Biochemist: The target is a thioredoxin domain-containing protein from Fungi incertae sedis.

Target sequence: MVQFIRVSSEEFDSKVQQAVQDEQNNVFVVFFGTEMDETNESWCPDCVIADPLIRKSLLAVPNAVLIEAPVGLRDEWKGNTTHPYRVKYNVPAIPTLYNWSKAGPGARLVEEEAADLAKLQAFVQN

Starting binder: QEELEKTLQEYIDWFLYFVEYTLRKLFKIIRKILRRFRRGRIGGRTARRRIRRAIRSFIRNLRRYIRRIIRQLRRLFRRLR

A model of the two together, with the target as the first chain:
């Protein structure tokens, strides 16, 4: 019932727009640190914890679509103030979970907020 | 009260989901390592080392989540006053 769509930076804009065109979709976007080859886990400890919790929170959301947007490895993200996601979508830190509409990014949960049970439950109900 | 018990049950349900999800990921990476070993891409010593690292990472992530749960429960207990 939940659609999980992994996107590259090149695919992000088109995939997000495609998802929000269906008004029945409840679209969310998570920005997170890219998984490392050796561990198959994000280099970002907060992202590793938040990932299963975000997925769980969406299981009860009808027509949920989660766009999974890795931001790059640690060296590509940390200190990179010109990263396209920071500049274009105001992603201040990772993980960041946004709801998304035809109007673009909406409300969000940042870092530890994306792993707070009460905040996740309230967030996905909107 | 009843609201507290409902909240504690939710923490249990989310913890069980977290454990299952992260266990499935651990087995996925172990299968990947074993596949690379069978294909001759890595040796047995390397495969064992990477599996041990994956298990340690799983345990570390579980400990991190438990610490976060405890922190959240402490906030809840303060509200009982």
């Amino acid at each position: 019932m939940v659609q999980f769509i992994r996107v590259s930076s090149e695919e992000f804009d088109s995939k997000v727009q495609q998802a929000v065109q269906d008004e029945q979709n409840n679209v969310f976007v998570v920005f997170f640190g890219t998984e490392m080859d050796e561990t198959n886990e994000s280099w970002c400890p907060d992202c590793v914890i938040a990932d299963p919790l975000i997925r769980k929170s969406l299981l009860a959301v009808p027509n949920a679509v989660l766009i999974e947007a890795p931001v790059g490895l640690r060296d590509e993200w940390k200190g990179n103030t010109t990263h396209p996601y920071r500049v274009k979508y105001n992603v201040p830190a990772i993980p960041t979970l946004y709801n998304w509409s035809k109007a673009g990014p909406g409300a969000r949960l940042v870092e530890e907020e994306a792993a707070d049970l009460a905040k996740l439950q309230a967030f996905v109900q909107n | 009260q009843e609201e507290l018990e409902k909240t504690l049950q939710e923490y249990i349900d989310w913890f069980l989901y977290f454990v299952e999800y992260t266990l499935r990921k651990l087995f996925k990476i172990i299968r990947k390592i074993l596949r690379r070993f069978r294909r001759g891409r890595i040796g047995g010593r390397t495969a064992r080392r990477r599996i041990r690292r994956a298990i340690r990472s799983f345990i570390r992530n579980l400990r991190r989540y438990i610490r976060r749960i405890i922190r959240q429960l402490r906030r809840l207990f303060r509200r009982l006053r």

Structural biologist: Nothing here is measured; all structures and effects on binding are computed predictions.

Biochemist: What does Ile29Leu do in the binder's first helix?

Structural biologist: The modelled interface improves, and this candidate becomes the working design. Ile29 only grazes the target's Thr39, whereas leucine packs against loop residues Thr39 and Asn40. Leucine branches farther from the backbone, which may suit that reach. The binder's Lys32 also gains a salt bridge to target Asp37, and its Glu10 a hydrogen bond to target Gln121, though the second helix loses some packing.

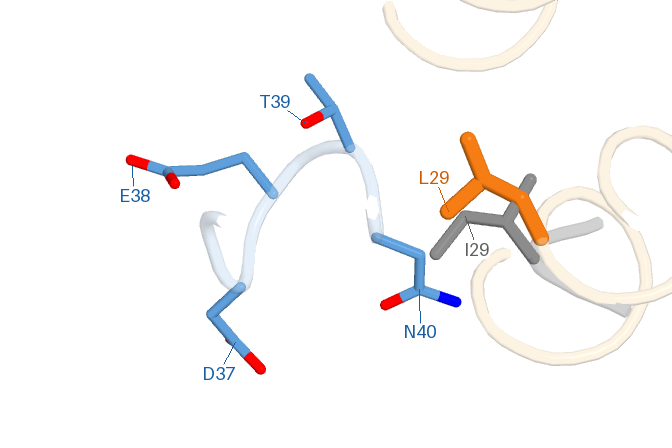
Ile29Leu beside target Asp37, Glu38, Thr39 and Asn40, with the old side chain gray, the new one orange and target residues blue. Dashes in these pictures mark polar contacts in a single prediction; the text goes by what most predictions agree on, which may be fewer bonds.

Biochemist: And Leu29Gly at the same position?

Structural biologist: Predicted affinity decreases, so leucine stays. With no side chain, glycine gives up the packing and merely brushes the target's Asn40. The bonds just gained by binder Lys32 and Glu10 disappear too. The loop probably needs a side chain to rest against, and glycine may also loosen the helix.

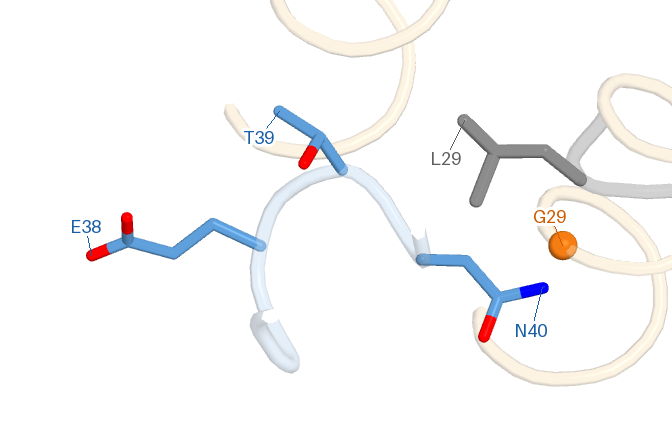
Leu29Gly with target Glu38, Thr39 and Asn40.

Biochemist: What about Gln72Leu, in the second helix?

Structural biologist: The predicted effect is neutral, and we keep glutamine. In this model it only skims target Ala115, Asp116 and Leu117, and leucine only skims Leu117, so the added hydrophobicity finds little use. Meanwhile, the target's Asp46 changes salt-bridge partner from binder Arg68 to Arg64.

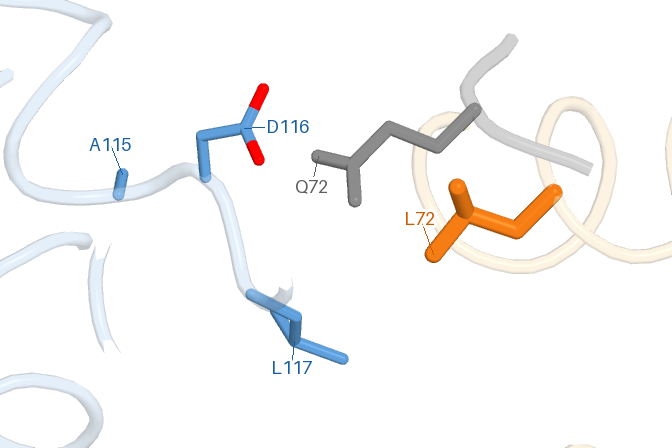
Gln72Leu with target Ala115, Asp116 and Leu117.

Biochemist: How does Glu10Leu fare?

Structural biologist: Predicted affinity holds steady, so the swap is set aside. Glutamate hydrogen-bonds to the target's Gln121; leucine packs against it instead, while binder Trp14 loses its own packing there. It looks like an even trade.

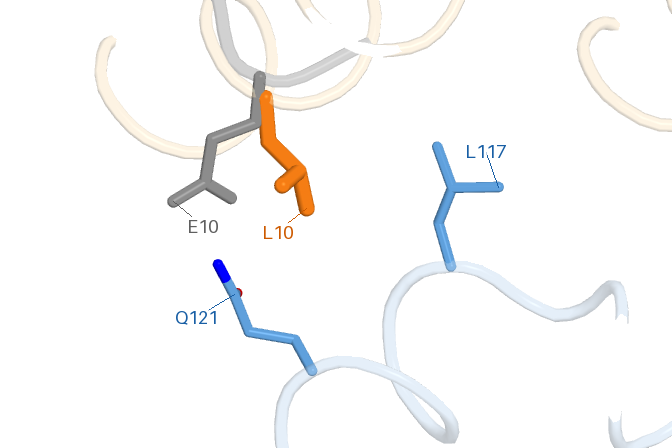
Glu10Leu with target Leu117 and Gln121.

Biochemist: What happens with Trp14Phe?

Structural biologist: This candidate is predicted to bind more tightly and becomes the working design. Tryptophan lies against target Leu53, Lys56, Ser57, Leu117, Leu120 and Gln121, and phenylalanine keeps all but Leu120. Binder Tyr65 regains its packing on target Ile49, while Glu10 loses its hydrogen bond. The smaller ring may fit this partly hydrophobic patch more comfortably, letting both binder helices settle.

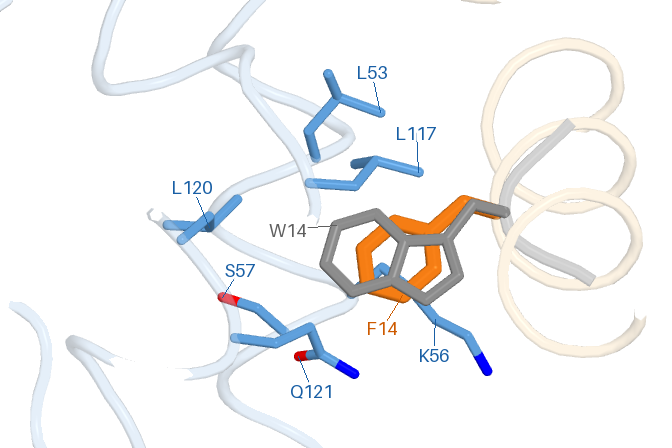
Trp14Phe with target Leu53, Lys56, Ser57, Leu117, Leu120 and Gln121.

Biochemist: Does Asn61His change anything?

Structural biologist: The modelled interface is about as good as before, and asparagine stays. Histidine preserves the second helix's hydrogen bond to target Glu41, and its ring adds packing on Glu41 and Val48. The contacts don't explain why that brings no gain.

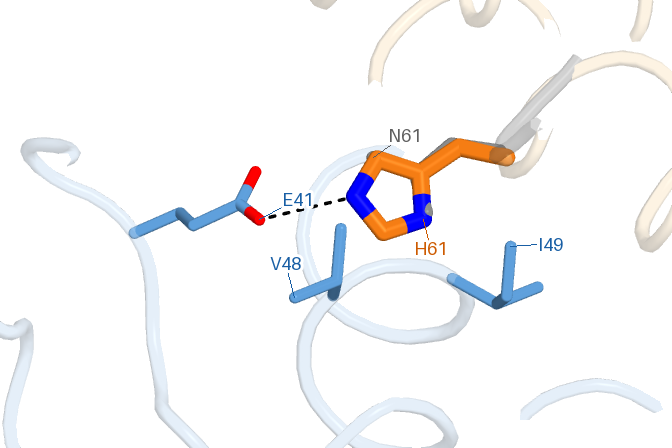
Asn61His with target Glu41, Val48 and Ile49.

Biochemist: And Ile69Phe?

Structural biologist: There is no clear predicted effect, so we retain isoleucine. Neither side chain makes steady contact with the target, which presumably leaves the larger ring nothing to contribute. Small contact shifts elsewhere make no net difference.

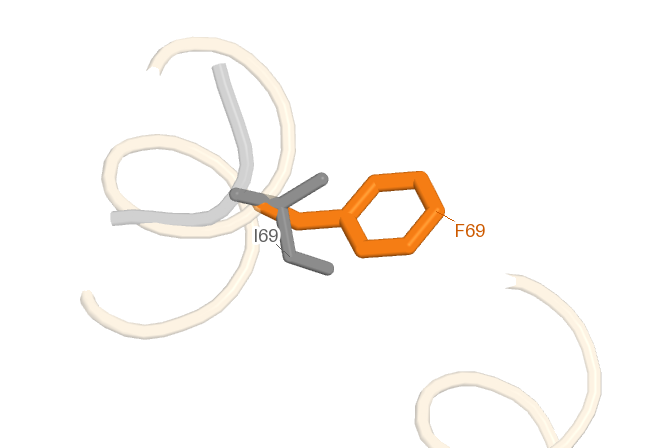
Ile69Phe, with no target residue close enough to be drawn.

Biochemist: Where does Phe18Ala leave us?

Structural biologist: Predicted affinity is roughly unchanged, and the working design keeps phenylalanine. The ring packs on target Ile49 and Pro52, while alanine reaches only Pro52. Binder Arg64 and Tyr65 gain hydrogen bonds to the target's backbone, as Arg68 and Gln72 lose contacts. That rearrangement may compensate for the missing ring.

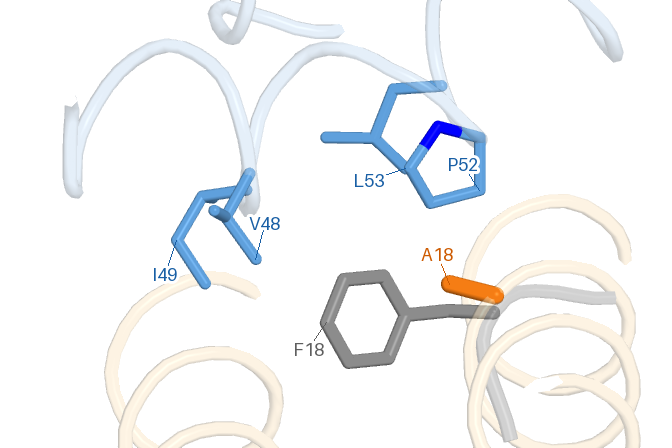
Phe18Ala with target Val48, Ile49, Pro52 and Leu53.

Biochemist: What comes of Asp13Ser?

Structural biologist: It is predicted to bind about as tightly, so it isn't carried forward. Aspartate hardly touches the target's Lys56, whereas serine hydrogen-bonds to it. Such a bond probably earns little when water can satisfy the same groups, and the swap also removes a negative charge near the lysine.

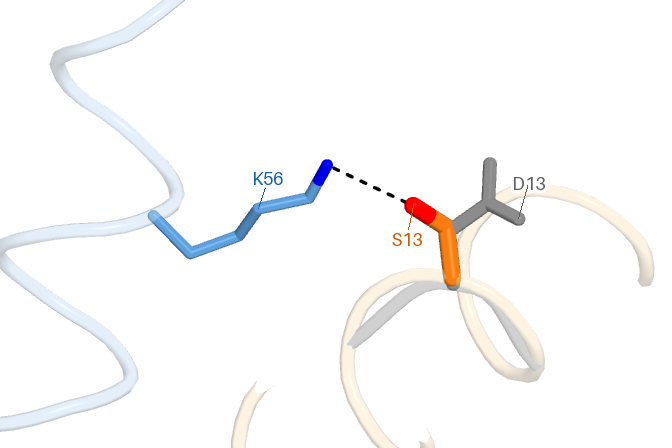
Asp13Ser with target Lys56.

Biochemist: How about Arg50Lys?

Structural biologist: The modelled interface neither improves nor deteriorates, and arginine remains. It has no lasting target contact, while lysine forms a salt bridge with Glu38 in the target's loop. Binder Lys32 loses a hydrogen bond to target Asn40, however, which may offset the gain.

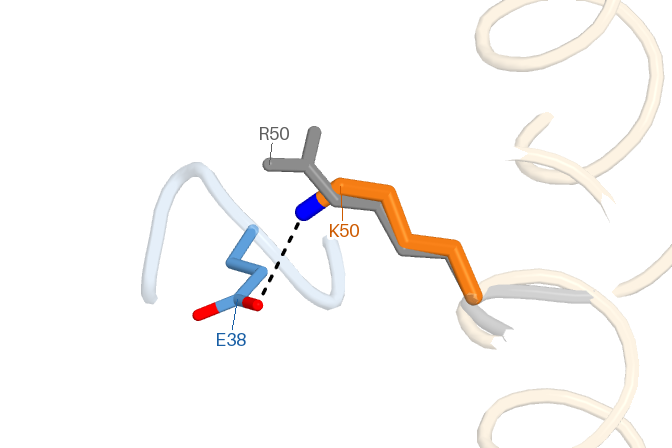
Arg50Lys with target Glu38.

Biochemist: What is the result of Tyr65Leu?

Structural biologist: Predicted affinity stays level, and so tyrosine is kept. It packs against target Ile49 and Leu53. Leucine holds on to Leu53, and binder Asn61 picks up contact with Ile49. An aliphatic side chain seems sufficient for this hydrophobic surface.

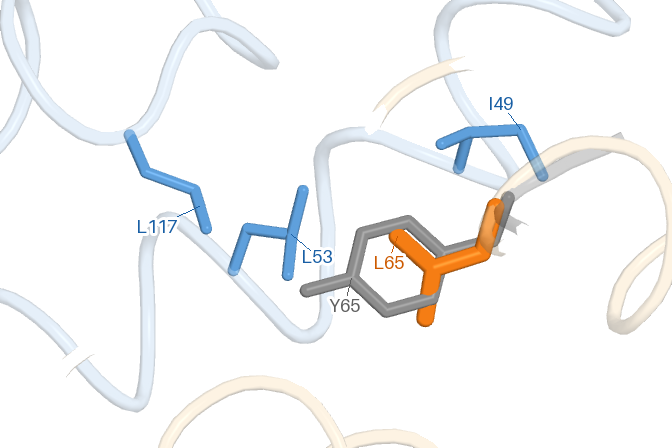
Tyr65Leu with target Ile49, Leu53 and Leu117.

Biochemist: And Phe18Pro?

Structural biologist: The predicted effect is strongly negative, so phenylalanine stays. Proline touches target Pro52 and Leu53 in place of Ile49 and Pro52. Binder Phe14 shifts away from target Ser57 and Gln121, and binder Arg68 loses its salt bridge to Asp46. Since alanine is tolerated here, losing the ring is an unlikely explanation. Proline lacks the backbone NH that a helix needs, and probably distorts this one in the middle of its binding face.

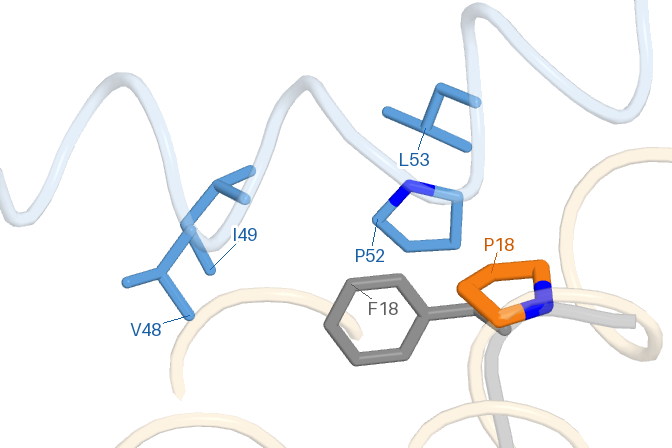
Phe18Pro with target Val48, Ile49, Pro52 and Leu53.

Biochemist: What does Arg36Gln do?

Structural biologist: Predicted affinity barely moves, and we stay with arginine. Its salt bridge to target Asp37 goes, and glutamine finds no steady partner. Binder Lys32 still pairs with Asp37, which may cushion the loss.

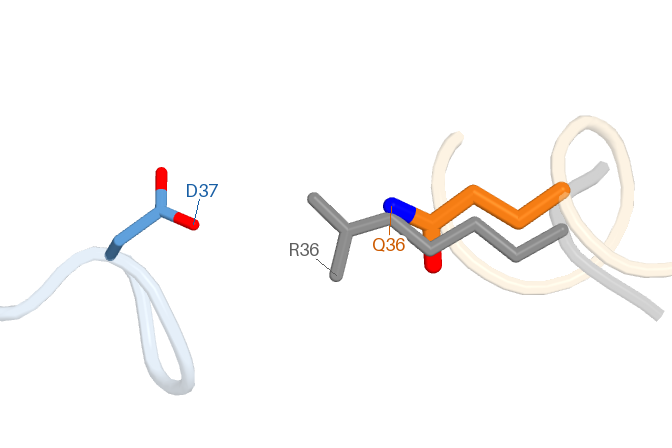
Arg36Gln with target Asp37.

Biochemist: Then what about Lys32Gln?

Structural biologist: The predicted effect is neutral, leaving the working design as it is. Lysine bonds to both the charged side chain and the backbone of target Asp37, and to Asn40. Glutamine keeps only the Asn40 hydrogen bond. With binder Arg36 still in place, either positive charge seems dispensable alone, though no candidate removes both.

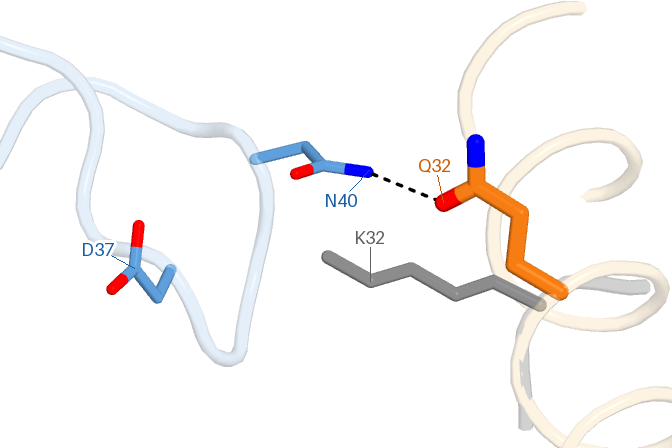
Lys32Gln with target Asp37 and Asn40.

Biochemist: How does Asn61Val turn out?

Structural biologist: The modelled interface is no better or worse, so asparagine is retained. Valine gives up the hydrogen bond to target Glu41 and packs on Val48 instead. Together with the histidine result, this suggests the position accepts either polar or hydrophobic contact.

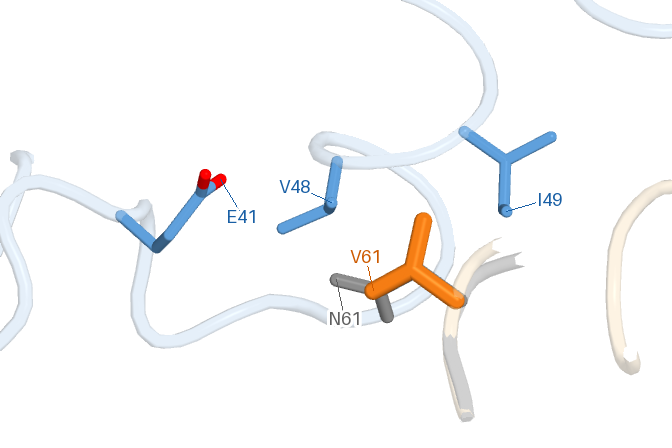
Asn61Val with target Glu41, Val48 and Ile49.

Biochemist: And Tyr17Leu?

Structural biologist: This candidate is predicted to bind far more weakly, and tyrosine stays. Its ring spans target Pro52, Arg55, Lys56 and Leu59, while leucine reaches only Pro52 and Lys56. Binder Tyr21 also loses its hydrogen bond to Arg55, and Lys32 its hydrogen bonds to the target's loop. A broad, flat ring probably suits the long arginine and lysine side chains and helps position the helix in a way leucine cannot.

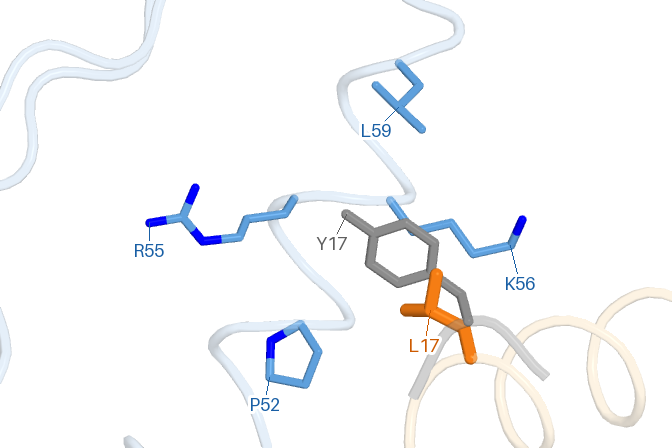
Tyr17Leu with target Pro52, Arg55, Lys56 and Leu59.

Biochemist: Which design comes out best overall?

Structural biologist: The one carrying Ile29Leu + Trp14Phe. It is predicted to bind more tightly than the starting binder, and its interface is modelled with confidence.

Final binder: QEELEKTLQEYIDFFLYFVEYTLRKLFKLIRKILRRFRRGRIGGRTARRRIRRAIRSFIRNLRRYIRRIIRQLRRLFRRLR

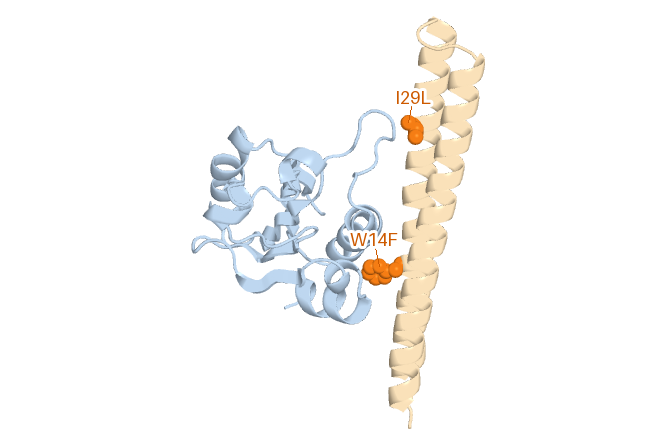
The final complex, with the target pale blue, the binder pale orange and side chains that differ from the start as orange spheres.

Biochemist: So what does this target want from a binder?

Structural biologist: The predictions favor an unbroken first helix laying aromatic side chains along the target's helical surface. Binder position 14 does better with phenylalanine than tryptophan against target Leu53 and Leu117, and position 17 needs tyrosine rather than leucine across target Pro52, Arg55, Lys56 and Leu59. At position 29, leucine is favored for resting on the loop around target Thr39.

Binder Tyr11 packs on target Leu117, and Tyr21 hydrogen-bonds to target Asp51 and Arg55, but neither is varied, so their importance is uncertain. The same goes for binder Arg68 and Arg75, which pair with target Asp46 and Asp116.

Elsewhere there is latitude: binder position 18 accepts alanine, 65 accepts leucine, and 61 takes polar or hydrophobic side chains. Adding or removing a single peripheral salt bridge or hydrogen bond tends to change little. The things to avoid, going by the predictions, are proline at 18, leucine at 17 and glycine at 29.